Engineer: A tryptophan on one of the target's strands lies against the nanobody's CDR2. The target is dihydrodipicolinate reductase from Roseobacteraceae, possibly just one domain of it.

Target sequence: MSNRVAVTIAAAAALLVPQVAQAELKRIEDKSEFMQMVQGKTLSRPLVRLTVTADGRITGRGVTWDVTGSWDWKNGFFCRDLNWGGDDLGYNCQAVLANGSEMRFIADQGAGQSADFRLR

Starting nanobody: QVQLQESGGGLVQAGGSLRLSCAVSGSDFSKFGFDWYRQAPGKQRELVASLKNSGRTIYADSVKGRFTITRDNAKNTVYLQMNSLKPEDTAVYYCHALRVRDLFLGDIYDYWGQGTQVTVSS

How do the two meet?

Analyst: Numbering each chain sequentially, that tryptophan is the target's W65. CDR2 also reaches the target's G85 and D87, while CDR3 lies across strands bearing W84, R80 and many hydrophobic side chains. All structures and binding effects here are model predictions, and experiments might show otherwise.

Engineer: What happens with I58W in CDR2 and F104S in CDR3?

Analyst: The pair is predicted to be neutral, so the start remains the baseline. The binder's W58 keeps isoleucine's contact with target W65 and adds T64. The binder's F104 fills a hydrophobic pocket including target L50, F78, L82 and F105, which serine only grazes. The replacements may offset each other, but this design cannot separate them.

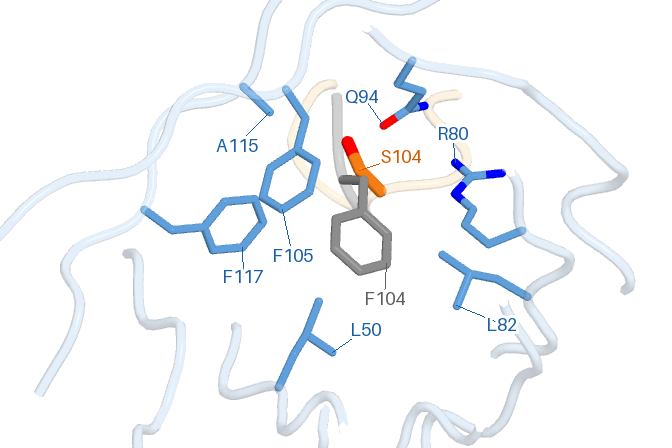
F104S is shown near target L50, R80, L82 and F105, with the old side chain gray, the new one orange and target residues blue. Dashes in these pictures mark polar contacts in a single prediction; some don't hold up in repeat predictions, and the text doesn't count them.

Engineer: And S54V in CDR2 with L105S in CDR3?

Analyst: Together they are expected to enhance affinity greatly, and both enter the baseline. Where serine hardly reaches target D87, valine rests on G86 and D87. The binder's S105 touches target A107, as leucine does. Elsewhere, binder N53 gains a hydrogen bond to D87, and binder R56 a salt bridge to D66. CDR2 may be better seated, though neither replacement can take the credit alone.

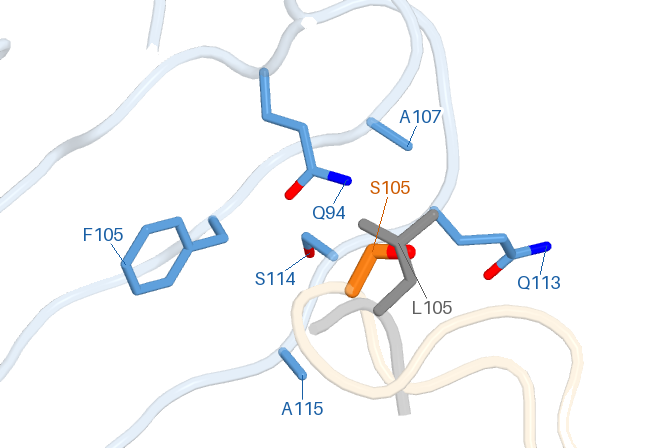
L105S is shown beside target Q94, A107 and S114.

Engineer: What does F104M do?

Analyst: It is predicted to be neutral and is not kept. Methionine retains much of the pocket, including target L50, F78 and L82, trading V52 and I58 for F117. A flexible hydrophobic chain apparently can stand in for the ring.

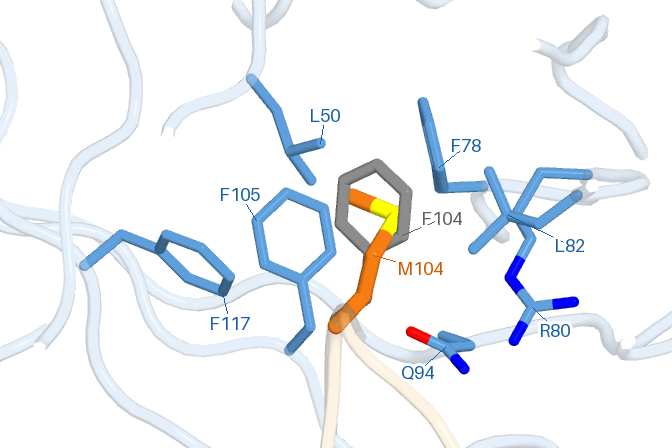
F104M is shown among target L50, F78, L82 and F117.

Engineer: How about R56F in CDR2 with F104Y?

Analyst: This design is less likely to bind, by the model. The binder's F56 still lies on target W65 but lacks arginine's salt bridge to D66 and hydrogen bond to the G85 backbone. Tyrosine keeps most of phenylalanine's contacts while bringing a hydroxyl into a largely nonpolar pocket. Either could be costly.

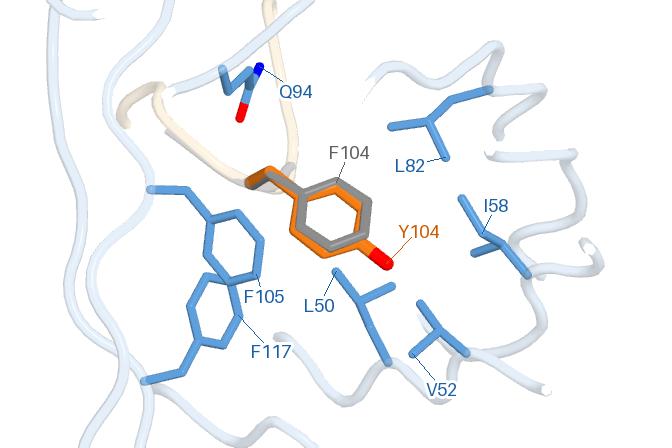
F104Y is shown among target L50, V52, I58 and F105.

Engineer: And F104W?

Analyst: It is computed to be strongly unfavorable. Tryptophan reaches target L43 and Q94 but leaves R80, and the neighboring binder L103 comes off target V48. The larger ring probably shifts the loop, so the baseline keeps phenylalanine.

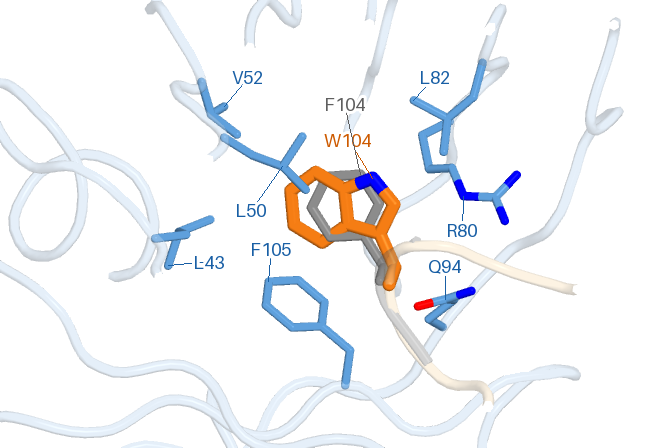
F104W is shown among target L43, L50, R80 and Q94.

Engineer: What about I58L in the binder's CDR2?

Analyst: Predicted affinity is essentially unchanged, and isoleucine stays. Both isomers lie against target W65, offering similar hydrophobic surface. A new backbone hydrogen bond between binder S105 and target A115 brings no evident benefit.

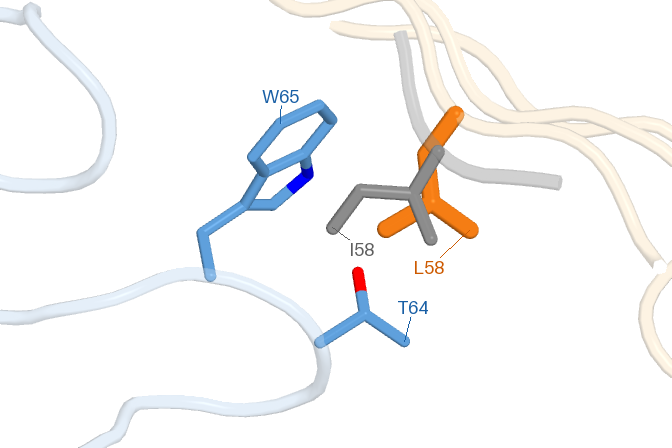
I58L is shown beside target T64 and W65.

Engineer: How does K52N, also in CDR2, fare?

Analyst: It is predicted to be beneficial and joins the baseline. Lysine touches target W65, W84 and G85, bonds to the W84 backbone and pairs with D87. Asparagine keeps W65 and hydrogen-bonds to the G85 backbone instead. That salt bridge goes, as does the one from binder R56 to D66. Perhaps a short, neutral amide is easier to bury here than a flexible charged chain.

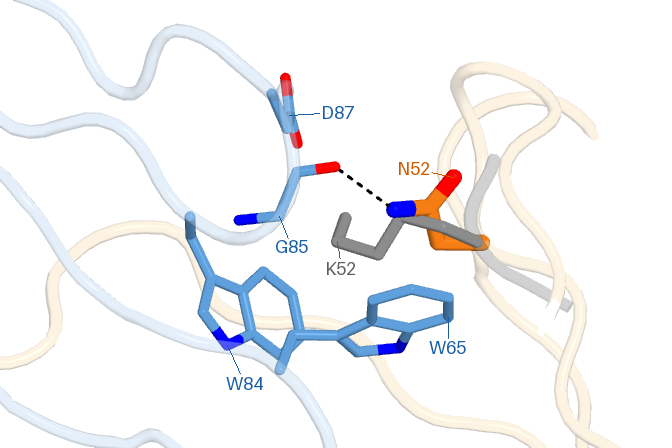
K52N is shown with target W65, W84, G85 and D87.

Engineer: What follows from G106Q in CDR3?

Analyst: Expect a sharp drop in modelled affinity. The glycine backbone hydrogen-bonds to target R45 and S114, whereas glutamine merely brushes them. Binder F104 also loses target V52 and I58. The loop may need glycine's small size or unusual backbone angles.

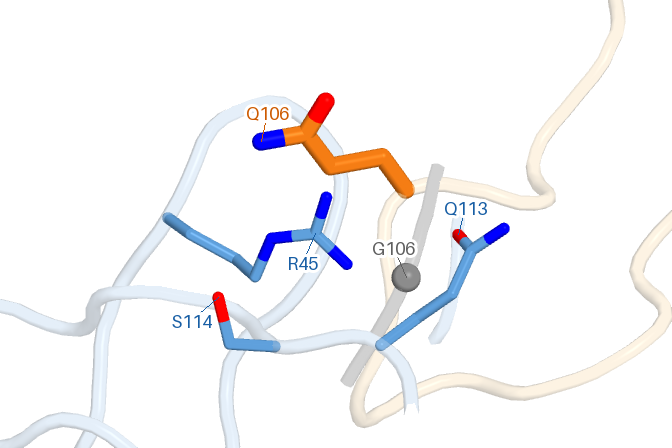
G106Q is shown near target R45, Q113 and S114.

Engineer: And S50F in CDR2?

Analyst: It is computed to be unfavorable. Serine touches target W65, and phenylalanine adds T64. However, binder L103 loses its backbone bond to target R45 and its contacts with L82 and L89. Bulk here may tilt the nanobody at CDR3's expense.

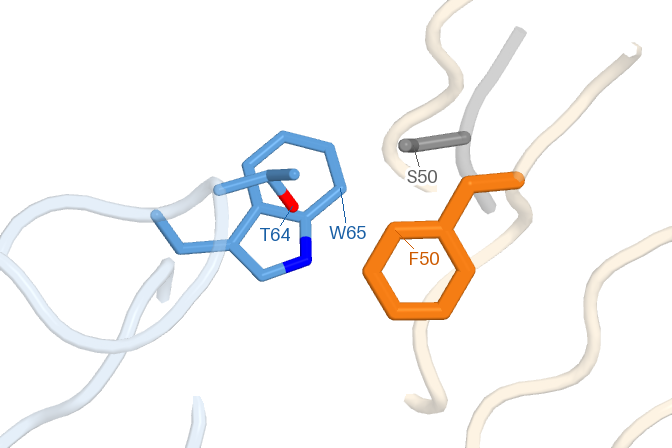
S50F is shown beside target T64 and W65.

Engineer: What about S50K with V54M?

Analyst: By the model, this design is much less likely to bind. The binder's K50 adds target T64 to W65, and its M54 covers G86 and D87 as valine does. Meanwhile binder I108, in CDR3, loses target R45, L47 and V48. That echoes the distant losses with S50F, though methionine may contribute.

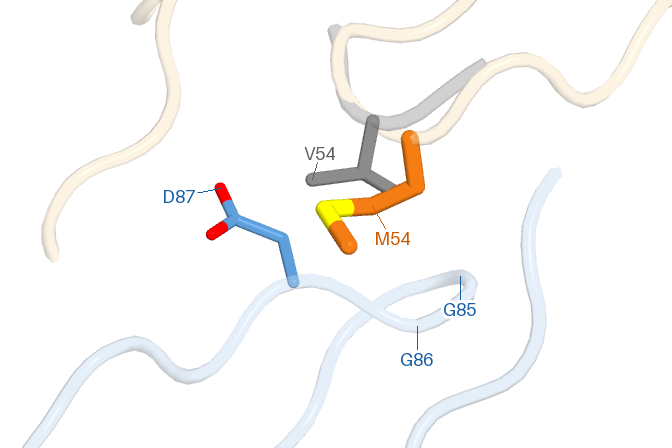
V54M is shown against target G85, G86 and D87.

Engineer: How do F104V and S105Y do together?

Analyst: They are predicted to be highly deleterious. Valine scarcely reaches the pocket that phenylalanine fills. Tyrosine extends beyond serine's contact with target S114 and bonds to Q94, while binder D102 loses its links to Q94 and R80. Since F104S appears in a neutral pair, an emptier pocket may not be the whole explanation.

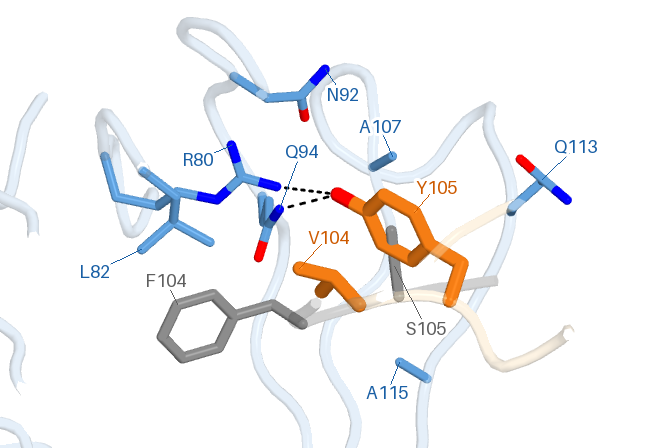
F104V and S105Y are shown near target R80, L82, Q94 and A107.

Engineer: And S50F combined with I108L?

Analyst: The combination is expected to reduce affinity. The binder's F50 now touches target T64 instead of W65, and leucine has no lasting contact where isoleucine rests on target R45, L47 and V48. Binder L103 suffers the same losses as with S50F alone, itself unfavorable, so leucine's share is unclear.

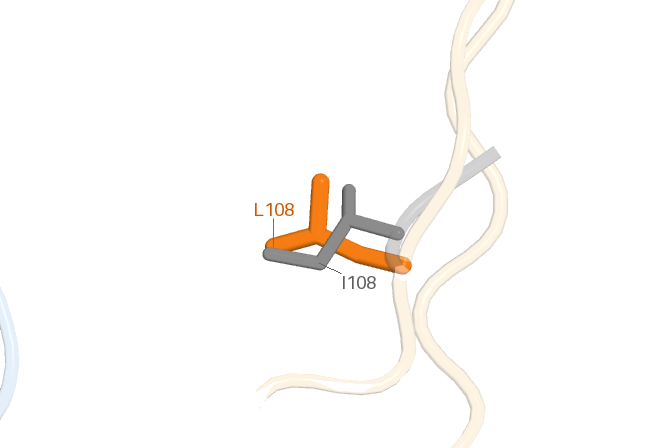
I108L is shown with the old binder laid onto the new pose and no target residue close enough to draw.

Engineer: What does D102T in CDR3 do?

Analyst: It is computed to be very unfavorable. Aspartate forms a salt bridge with target R80 and a hydrogen bond with Q94, while threonine manages only a hydrogen bond to R80. Binder F104 and I108 also lose some packing, suggesting that the carboxylate positions the loop.

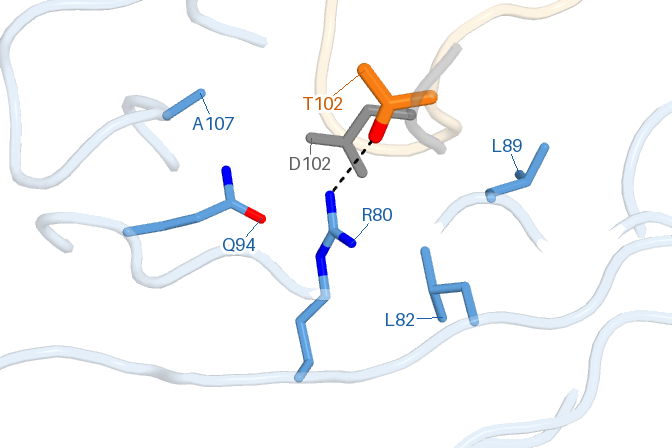
D102T is shown near target R80 and Q94.

Engineer: How about N52S with S105V?

Analyst: The model makes this design less likely to bind. The binder's S52 keeps target W65 but lacks asparagine's bond to the G85 backbone. Valine touches more than serine does, including target F105 and A107, yet binder L103 loses R45 and L82. The missing bond or a shifted CDR3 could be responsible.

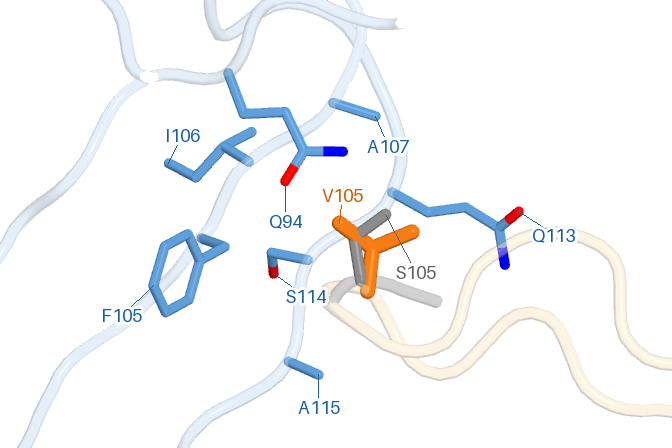
S105V is shown among target F105, A107, Q113 and S114.

Engineer: And L51F in CDR2 with S105E?

Analyst: That pair is predicted to be deleterious. Binder position 51 hardly contacts target W65 with either side chain. Glutamate lies on target A107 and Q113 rather than S114, and hydrogen bonds from binder D102 to Q94 and binder R56 to G85 disappear. A second acid near D102 may be disruptive, but L51F could matter too.

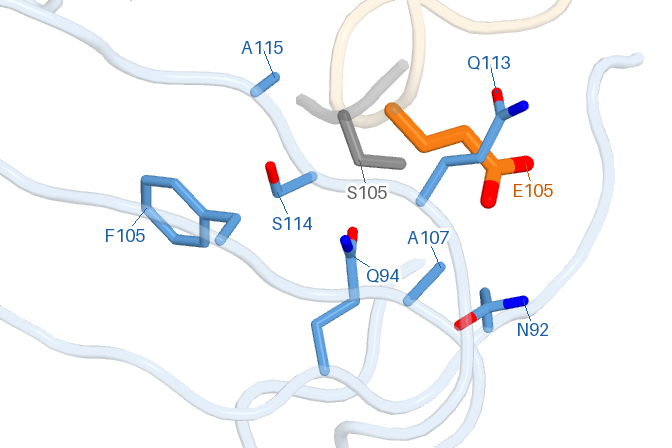
S105E is shown near target Q94, A107 and Q113.

Engineer: What happens with L103D in CDR3?

Analyst: It is expected to reduce affinity severely. Leucine nestles among target V48, V67, L82, W84 and L89, its backbone bonded to R45. Aspartate gives all this up, and binder D102 loses R80 and Q94. A charge probably cannot settle on this hydrophobic patch, and a new salt bridge from binder D107 to target R45 does not compensate.

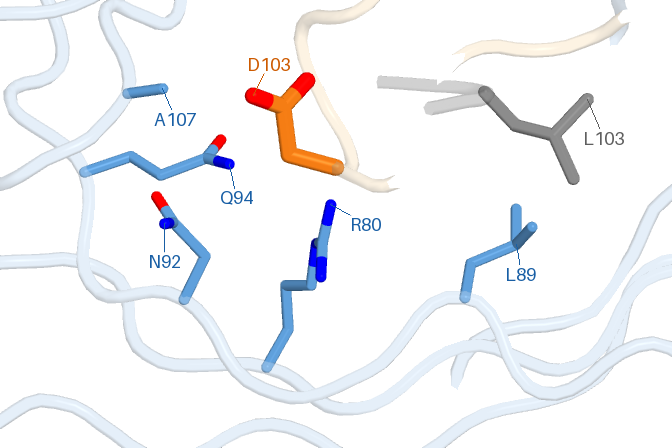
L103D is shown near target R80, N92 and A107, with the old binder laid onto the new pose.

Engineer: And R56N with L103P?

Analyst: This design is more likely to bind, by the model, and both replacements are kept. The binder's N56 preserves arginine's contact with target W65 and bond to the G85 backbone. Proline retains the backbone bond to target R45 and packing on V67, L82 and L89, exchanging V48 and W84 for L50. Binder D35 and S50 gain hydrogen bonds to target T64 and W65, respectively, though binder G106 loses its bond to S114. Proline may stiffen the loop while staying hydrophobic, but its effect cannot be separated from asparagine's.

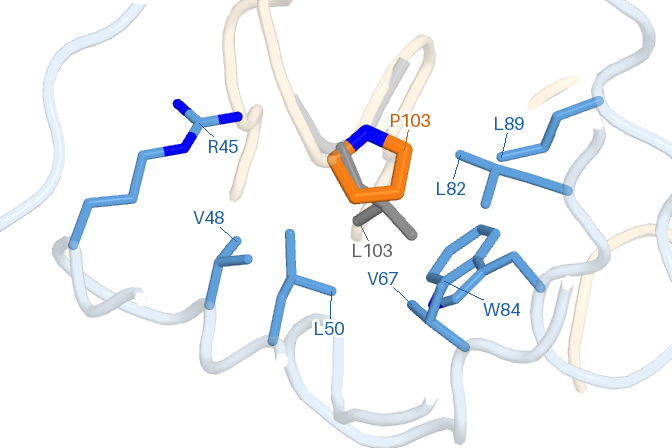
L103P is shown among target R45, L50, V67, L82 and L89.

Engineer: Which design comes out best overall?

Analyst: That last one, carrying K52N, S54V, R56N, L103P and L105S. It is predicted to bind far better than the start, with a confidently modelled interface.

Final nanobody: QVQLQESGGGLVQAGGSLRLSCAVSGSDFSKFGFDWYRQAPGKQRELVASLNNVGNTIYADSVKGRFTITRDNAKNTVYLQMNSLKPEDTAVYYCHALRVRDPFSGDIYDYWGQGTQVTVSS

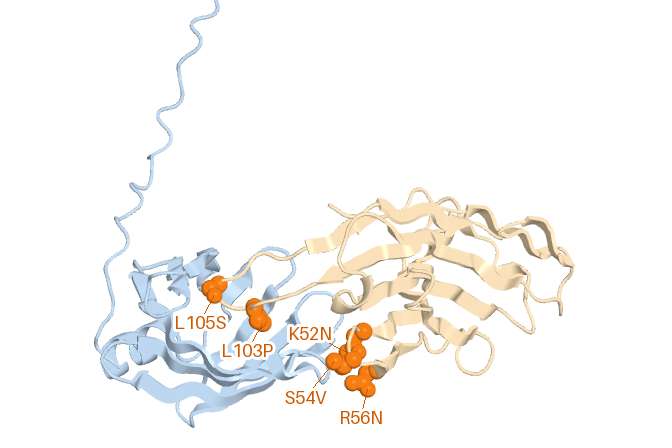
The final complex is shown with the target pale blue, the binder pale orange and side chains that differ from the start as orange spheres.

Engineer: So what does this target want from a binder?

Analyst: In CDR3, the predictions favor aspartate at 102 facing target R80 and Q94, a nonpolar proline or leucine at 103, and phenylalanine or methionine at 104 in the hydrophobic pocket. Glycine at 106 lets the backbone reach target R45. The best design also has serine at 105 and isoleucine at 108, though neither position is varied alone.

In CDR2, they favor a small serine at 50, asparagine at 52 and isoleucine or leucine at 58, all around target W65. Valine at 54 and asparagine at 56 suit the target's G85 to D87 stretch, on the evidence of paired replacements.

They disfavor bulk at binder position 50, loss of the acid at 102, aspartate at 103, tryptophan at 104 and glutamine at 106. Extra local contacts tend not to improve predicted binding when CDR3 loses its own.